Researcher: The target is a DUF1643 domain-containing protein from Bacillales: MNYYFKEYVDSRSLNICPSDANELNHRYSIEIPFINRSSDNPVAYVVCKNPSKAGLIENNRVKSDKTANKLSKYFYERGYSKLVILNLASVYATDLGTYSHASIRDLVNVRENNQELRKQLSRFRPEIDTVAVGWGMKNKIKGSKVDYDQRIDEVLEIIKCYTEKIHKYPSELSYPIHPANSGGWNNEELVLF

The starting minibinder is: SREEKVEEAKAILAELQSLPRRSREAERLIKLIQFALKDGLPPIPGEEVAEYQRRRAAILAAQ

A model of the two together, with the target as the first chain:
Amino acid sequence: MNYYFKEYVDSRSLNICPSDANELNHRYSIEIPFINRSSDNPVAYVVCKNPSKAGLIENNRVKSDKTANKLSKYFYERGYSKLVILNLASVYATDLGTYSHASIRDLVNVRENNQELRKQLSRFRPEIDTVAVGWGMKNKIKGSKVDYDQRIDEVLEIIKCYTEKIHKYPSELSYPIHPANSGGWNNEELVLF
Amino acid sequence: SREEKVEEAKAILAELQSLPRRSREAERLIKLIQFALKDGLPPIPGEEVAEYQRRRAAILAAQ
């Protein structure tokens, strides 16, 4: 299914890191600003699993995906000025289990991904902004040297250098529900993780 | 330059690690700088290192 950014997204002001994410097949962050908002409004920083399609360019048009649209709707409706999507892993994939052993170095750009995590979180305003997590169920990454649980712990340690208040969408699951899951990121307020 | 910012980050780290008693805020900044030196500063490091300086100032003022 093809997704495009909604009308309340200032799609000309999207900021995708790295700027060559399309050629590199990695995205460390995407900043999704909303129209008619100011810096007085809060910013949402959300850590997901890995990018699917949002930020890739096709026919001179920047694509979105289910995750980006779901999160954009959720935070726009709550008065936020901008959504920043961050990830445990930076490689674009709909299913991480599809990658071969031979491409492992291109799949896991941990150093650059960590650099961008710190850059984005350095802009976090503790009394205004929100940090949330929604990386979903543990998946085995074929050919990856990155342990899923170890990566989660590393990212949590980085986040905790900036804030103790980490949020999630409420659920009974043992992991923070992913925005692409139809059972989450809709009508409930976020809770502490 | 990036090299100058790396040296600045190292100097802040050494200063904080030398404190006889360290606040929670000092420990968080020490950990953050350790991550930065391990994973490298970004290509344009000034914004991140400026944040370290602001936190450093607040930590030392609270001592």

Where do they meet?

Modeller: The binder's second and third helices and the loop between them cover two target helices, around R111 to R123 and E157 to Y162, and reach the target's loop residue E164. All structures are predicted, and each effect comes from comparing modelled interfaces, not from measurement.

Researcher: The first trial makes F35->Y and D39->F in the binder. F35 rests on target E157, I158 and C161, while D39 hydrogen-bonds to target N114 and Q115.

Modeller: It comes out far behind in the prediction, with no reliable placement. A hydroxyl may suit that greasy patch poorly, and phenylalanine cannot make aspartate's side-chain hydrogen bonds.

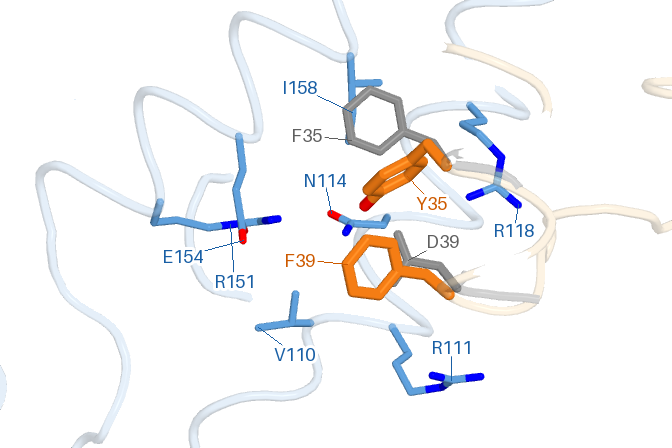
F35->Y and D39->F overlaid on the earlier pose near target N114 and I158, with old side chains gray, new ones orange and target residues blue. Each close-up shows one of several predicted models, with close polar atoms joined by dashes; the text counts only contacts that most of the models share.

Researcher: What about K31->R with P42->I? K31 forms a salt bridge with target E157, and P42 grazes target Q115 and R118.

Modeller: The pair falls far behind. R31 hardly reaches E157, I42 lies against target R111 and E112, and binder A36 leaves target R118. The binder seems to shift, though neither substitution can be singled out.

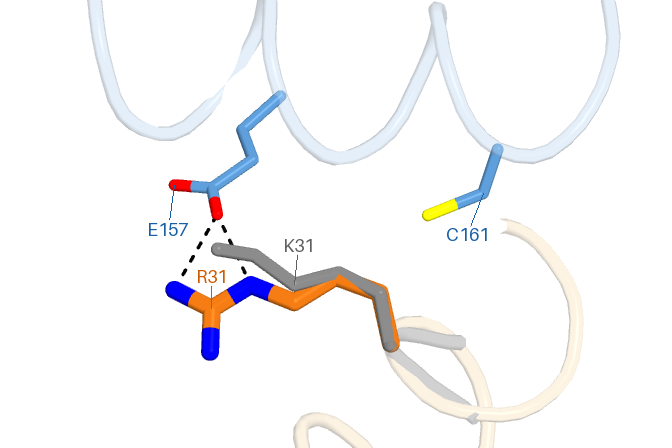
K31->R beside target E157 and C161.

Researcher: And K31->R with E51->F? E51, on the third helix, only brushes target S122.

Modeller: This comes out ahead and becomes the best design so far, so both carry forward. R31 keeps the E157 salt bridge, and F51 settles against target S122 and Y162. Burying an aromatic ring there plausibly helps, but its effect isn't isolated.

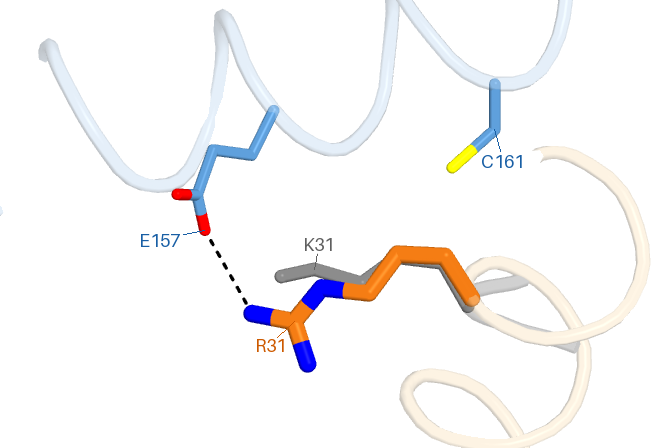
K31->R with target E157 and C161.

Researcher: Next are K5->A and Q53->E, where neither original residue has a lasting target contact.

Modeller: The prediction stays about level, and neither is kept. The new side chains also stay off the target, which probably explains it.

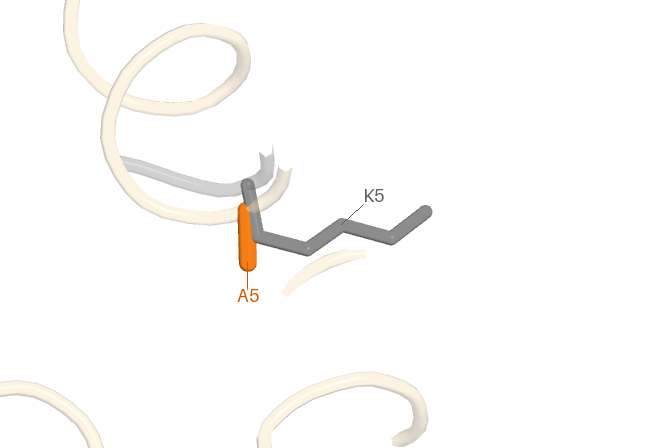
K5->A, with no target residue close enough to draw.

Researcher: Take L32->Y, E47->Q and R55->A. On the target, L32 nestles among R118, C161 and Y162, E47 pairs with R123, and R55 hydrogen-bonds to C161's backbone.

Modeller: They land far behind, and no dependable complex emerges. Tyrosine may crowd leucine's niche, while the others give up a charge pair and a hydrogen bond.

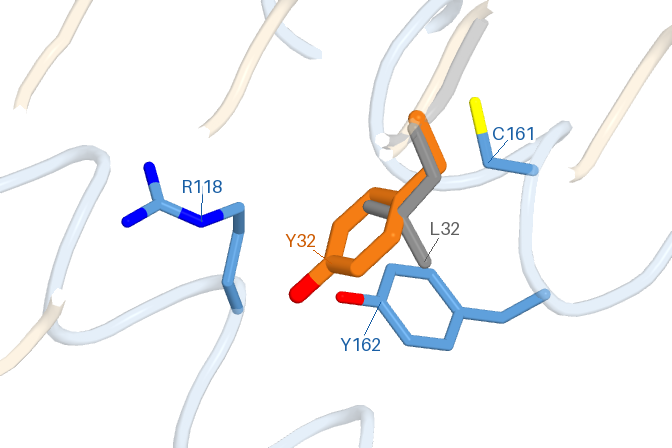
L32->Y overlaid on the earlier pose near target R118, C161 and Y162.

Researcher: How about F35->E and E48->K? F35 covers target I158, and E48 makes a salt bridge with target R118.

Modeller: Far behind, with the binding mode unresolved. Repulsion is a likely cause, since E35 would face target E157 and K48 would face R118.

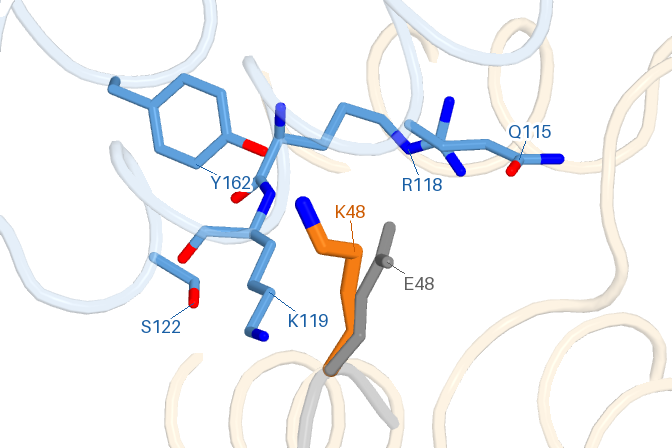
E48->K overlaid on the earlier pose near target R118 and K119.

Researcher: Now E48->K joins R28->N and L41->H. R28 hydrogen-bonds to the backbone of target K160 and Y162, and L41 skims target Q115 and R118.

Modeller: The prediction puts this far behind and cannot place it convincingly. Asparagine is probably too short for those bonds, and the charge reversal at 48 confounds matters.

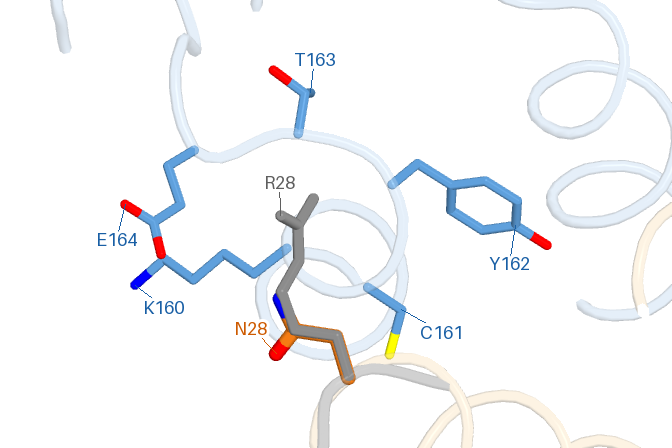
R28->N overlaid on the earlier pose near target K160 to E164.

Researcher: What do P42->T and F51->E do? P42 is at the interface's fringe, and F51 lies on target S122 and Y162.

Modeller: They drop the design far behind. T42 meets target R111, E51 holds no lasting contact, and binder A36 and E48 stop packing against R118. That fits a useful ring at 51, though threonine may share the blame.

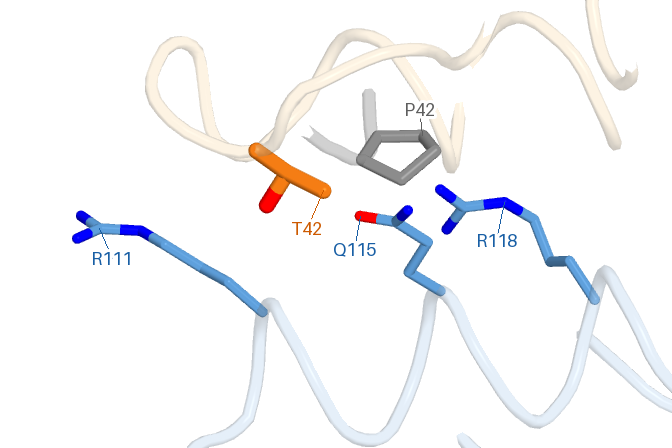
P42->T near target R111, Q115 and R118, with the old binder laid onto the new pose.

Researcher: Consider F35->E, G40->I and E48->D. G40's backbone hydrogen-bonds to target Q115 and R118, with F35 on target I158 and E48 paired with R118.

Modeller: This trails by a long way, without a trustworthy pose. The ring at 35 is gone, isoleucine may strain a turn suited to glycine, and aspartate keeps the charge with less reach.

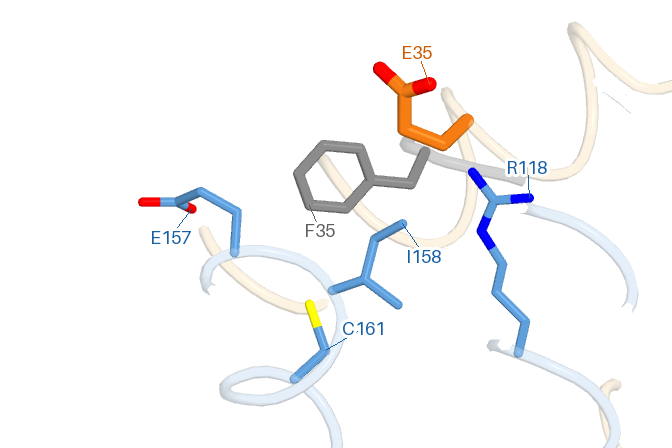
F35->E near target E157, I158 and C161.

Researcher: And R24->Y, E48->H and F51->W? R24 pairs with target E164, E48 with target R118, and F51 touches target Y162.

Modeller: The three come out far behind, their position on the target uncertain. Two salt bridges presumably go, so tryptophan's own effect is unreadable.

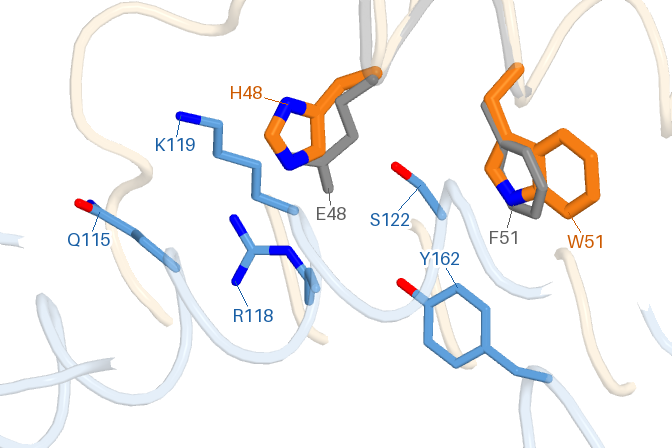
E48->H and F51->W overlaid on the earlier pose near target R118, S122 and Y162.

Researcher: Suppose F51->W comes with R28->L and R55->K. Both arginines bond to the target backbone between K160 and Y162, the residue F51 leans on.

Modeller: That also ends far behind, with no clear docking. Leucine's side chain cannot donate hydrogen bonds, and lysine offers fewer than arginine, which may loosen this end.

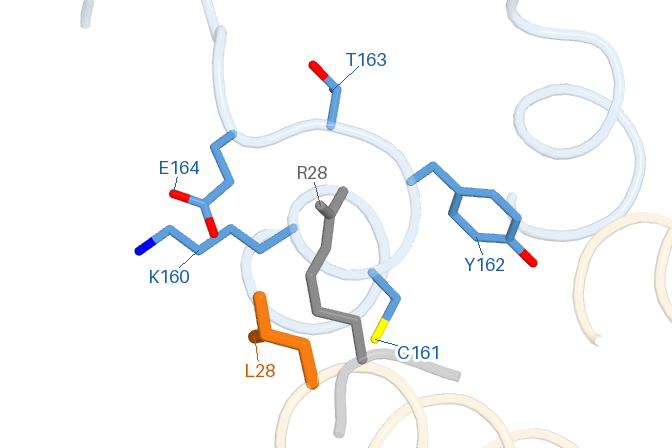
R28->L near target K160 to E164.

Researcher: Then R28->K, A36->L and R55->F? A36 sits against target R118, and the arginines hold that same backbone.

Modeller: The variant is far behind and finds no convincing fit. Leucine may be too large at 36, and neither other replacement reproduces arginine's forked hydrogen-bonding tip.

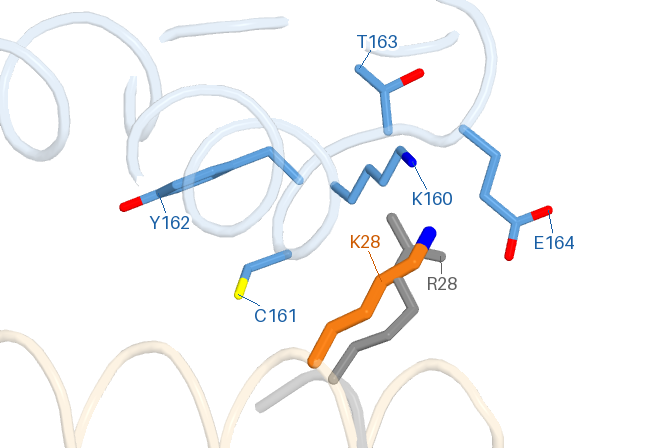
R28->K overlaid on the earlier pose near target K160 to E164.

Researcher: What of D39->V and L41->Y? D39 bonds to target R111 and Q115 through backbone, and to target N114, while L41 makes only glancing contact.

Modeller: They finish far behind, and the placement is unreliable. Valine cannot supply a polar partner for N114, and tyrosine might crowd the loop.

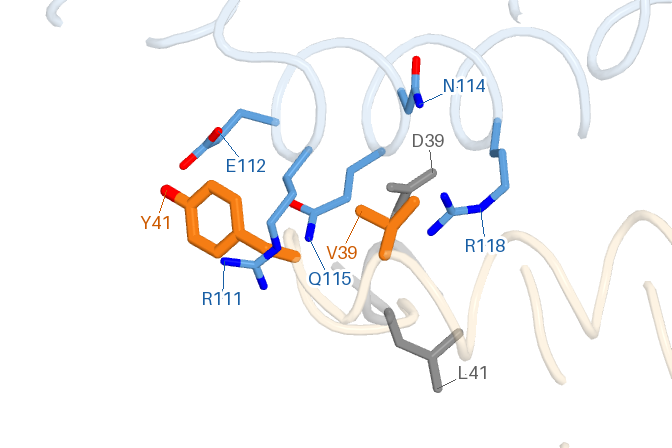
D39->V and L41->Y overlaid on the earlier pose near target R111, N114 and Q115.

Researcher: How do R24->K and E48->G fare? The originals form salt bridges with target E164 and R118, respectively.

Modeller: Far behind, with no settled complex. Lysine retains the charge, so glycine is the likelier suspect, removing a salt bridge and perhaps weakening the helix.

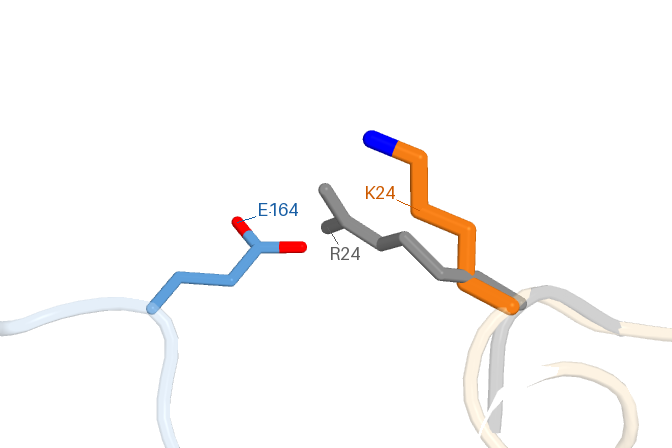
R24->K overlaid on the earlier pose near target E164.

Researcher: Next come P42->I, I44->D and Q53->E. P42 grazes target Q115 and R118, and the other two make no sustained contact.

Modeller: This set comes out ahead, and all three enter the best design so far. I42 lies along target Q115 and K119, although G40 loses its Q115 bond and E48 its packing on R118. The added acids may complement this basic surface from a distance. P42->I also appeared in an earlier setback, so context seems to matter and none earns sole credit.

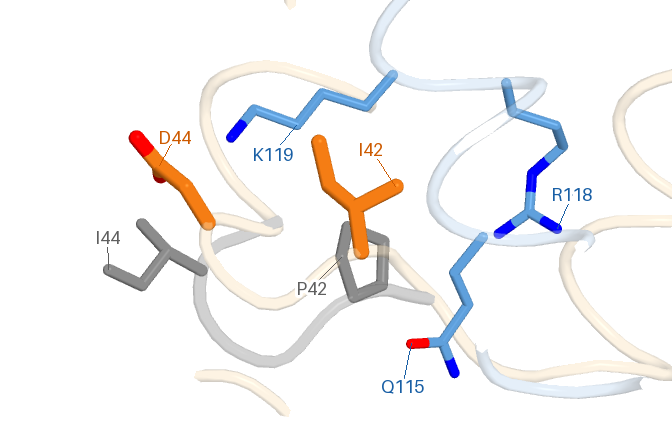
P42->I and I44->D near target Q115, R118 and K119.

Researcher: What about A36->D, F51->Y and Y52->W? A36 abuts target R118, F51 contacts target S122 and Y162, and Y52 just reaches R118.

Modeller: The prediction leaves them far behind, with no credible pose. Aspartate may not fit alanine's space despite the nearby positive charge, and the larger rings may clash.

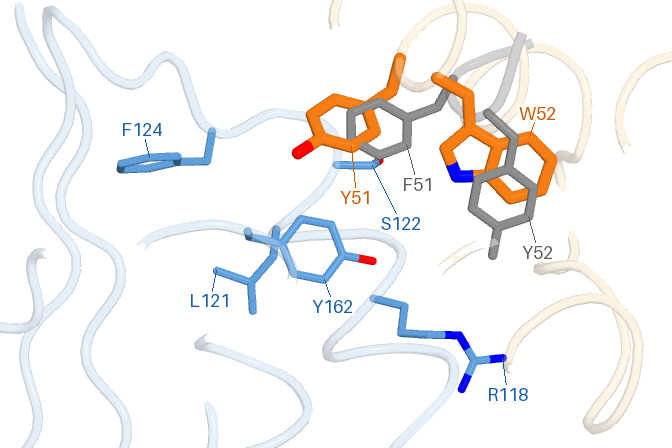
F51->Y and Y52->W near target R118, S122 and Y162.

Researcher: And K38->P with I42->H? K38 now lightly touches target E154, and I42 rests on target Q115 and K119.

Modeller: These come out far behind. H42 keeps both neighbours, but P38 has no stable contact, and binder D39 leaves target N114 and forms a salt bridge with R118. Proline may distort the helix end.

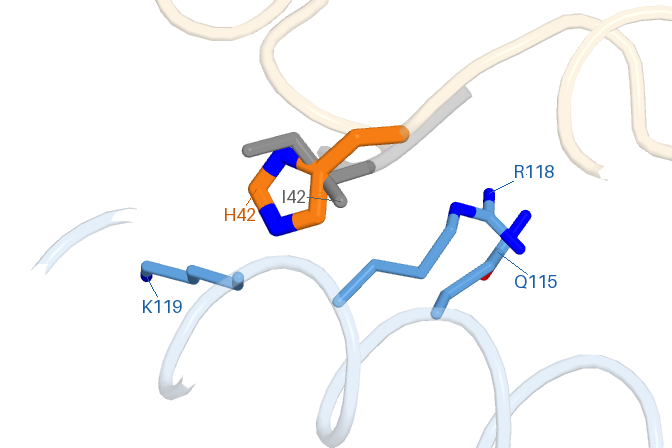
I42->H beside target Q115, R118 and K119.

Researcher: Take R28->E and R55->D, replacing the arginines bonded to the backbone of target K160 to Y162.

Modeller: The design slips far behind and has no dependable placement. Acidic side chains probably cannot satisfy backbone carbonyls that need hydrogen-bond donors.

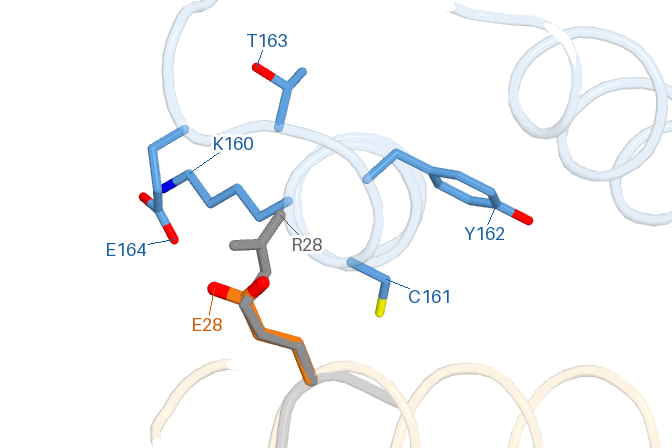
R28->E overlaid on the earlier pose near target K160 to E164.

Researcher: Which design is best overall?

Modeller: The one carrying K31->R, P42->I, I44->D, E51->F and Q53->E. It comes out far ahead of the start, with a confidently predicted interface: SREEKVEEAKAILAELQSLPRRSREAERLIRLIQFALKDGLIPDPGEEVAFYERRRAAILAAQ

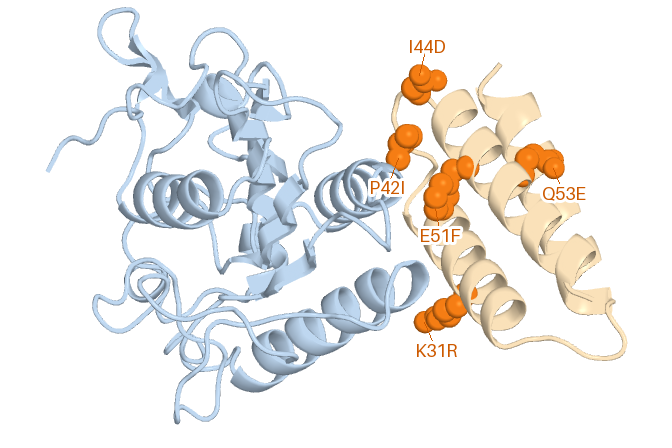
The final complex, with the target pale blue, the binder pale orange and side chains that differ from the start as orange spheres.

Researcher: So what does this target want?

Modeller: The predictions favor a nonpolar core of binder L32, F35 and F51 over target I158, C161 and Y162, with a small A36 against target R118. Around it, they favor binder R24 and R31 facing target E164 and E157, binder E47 and E48 facing target R123 and R118, and binder R28 and R55 donating hydrogen bonds to the target backbone. Near the binder's loop, D39 serves target N114, G40 allows the turn, and I42 can cover target Q115 and K119.

They disfavor charges or extra bulk in the core, reversing or removing the charge at 48, replacing the backbone-binding arginines, and proline at 38. Every trial combines substitutions, so each single-position preference remains an inference.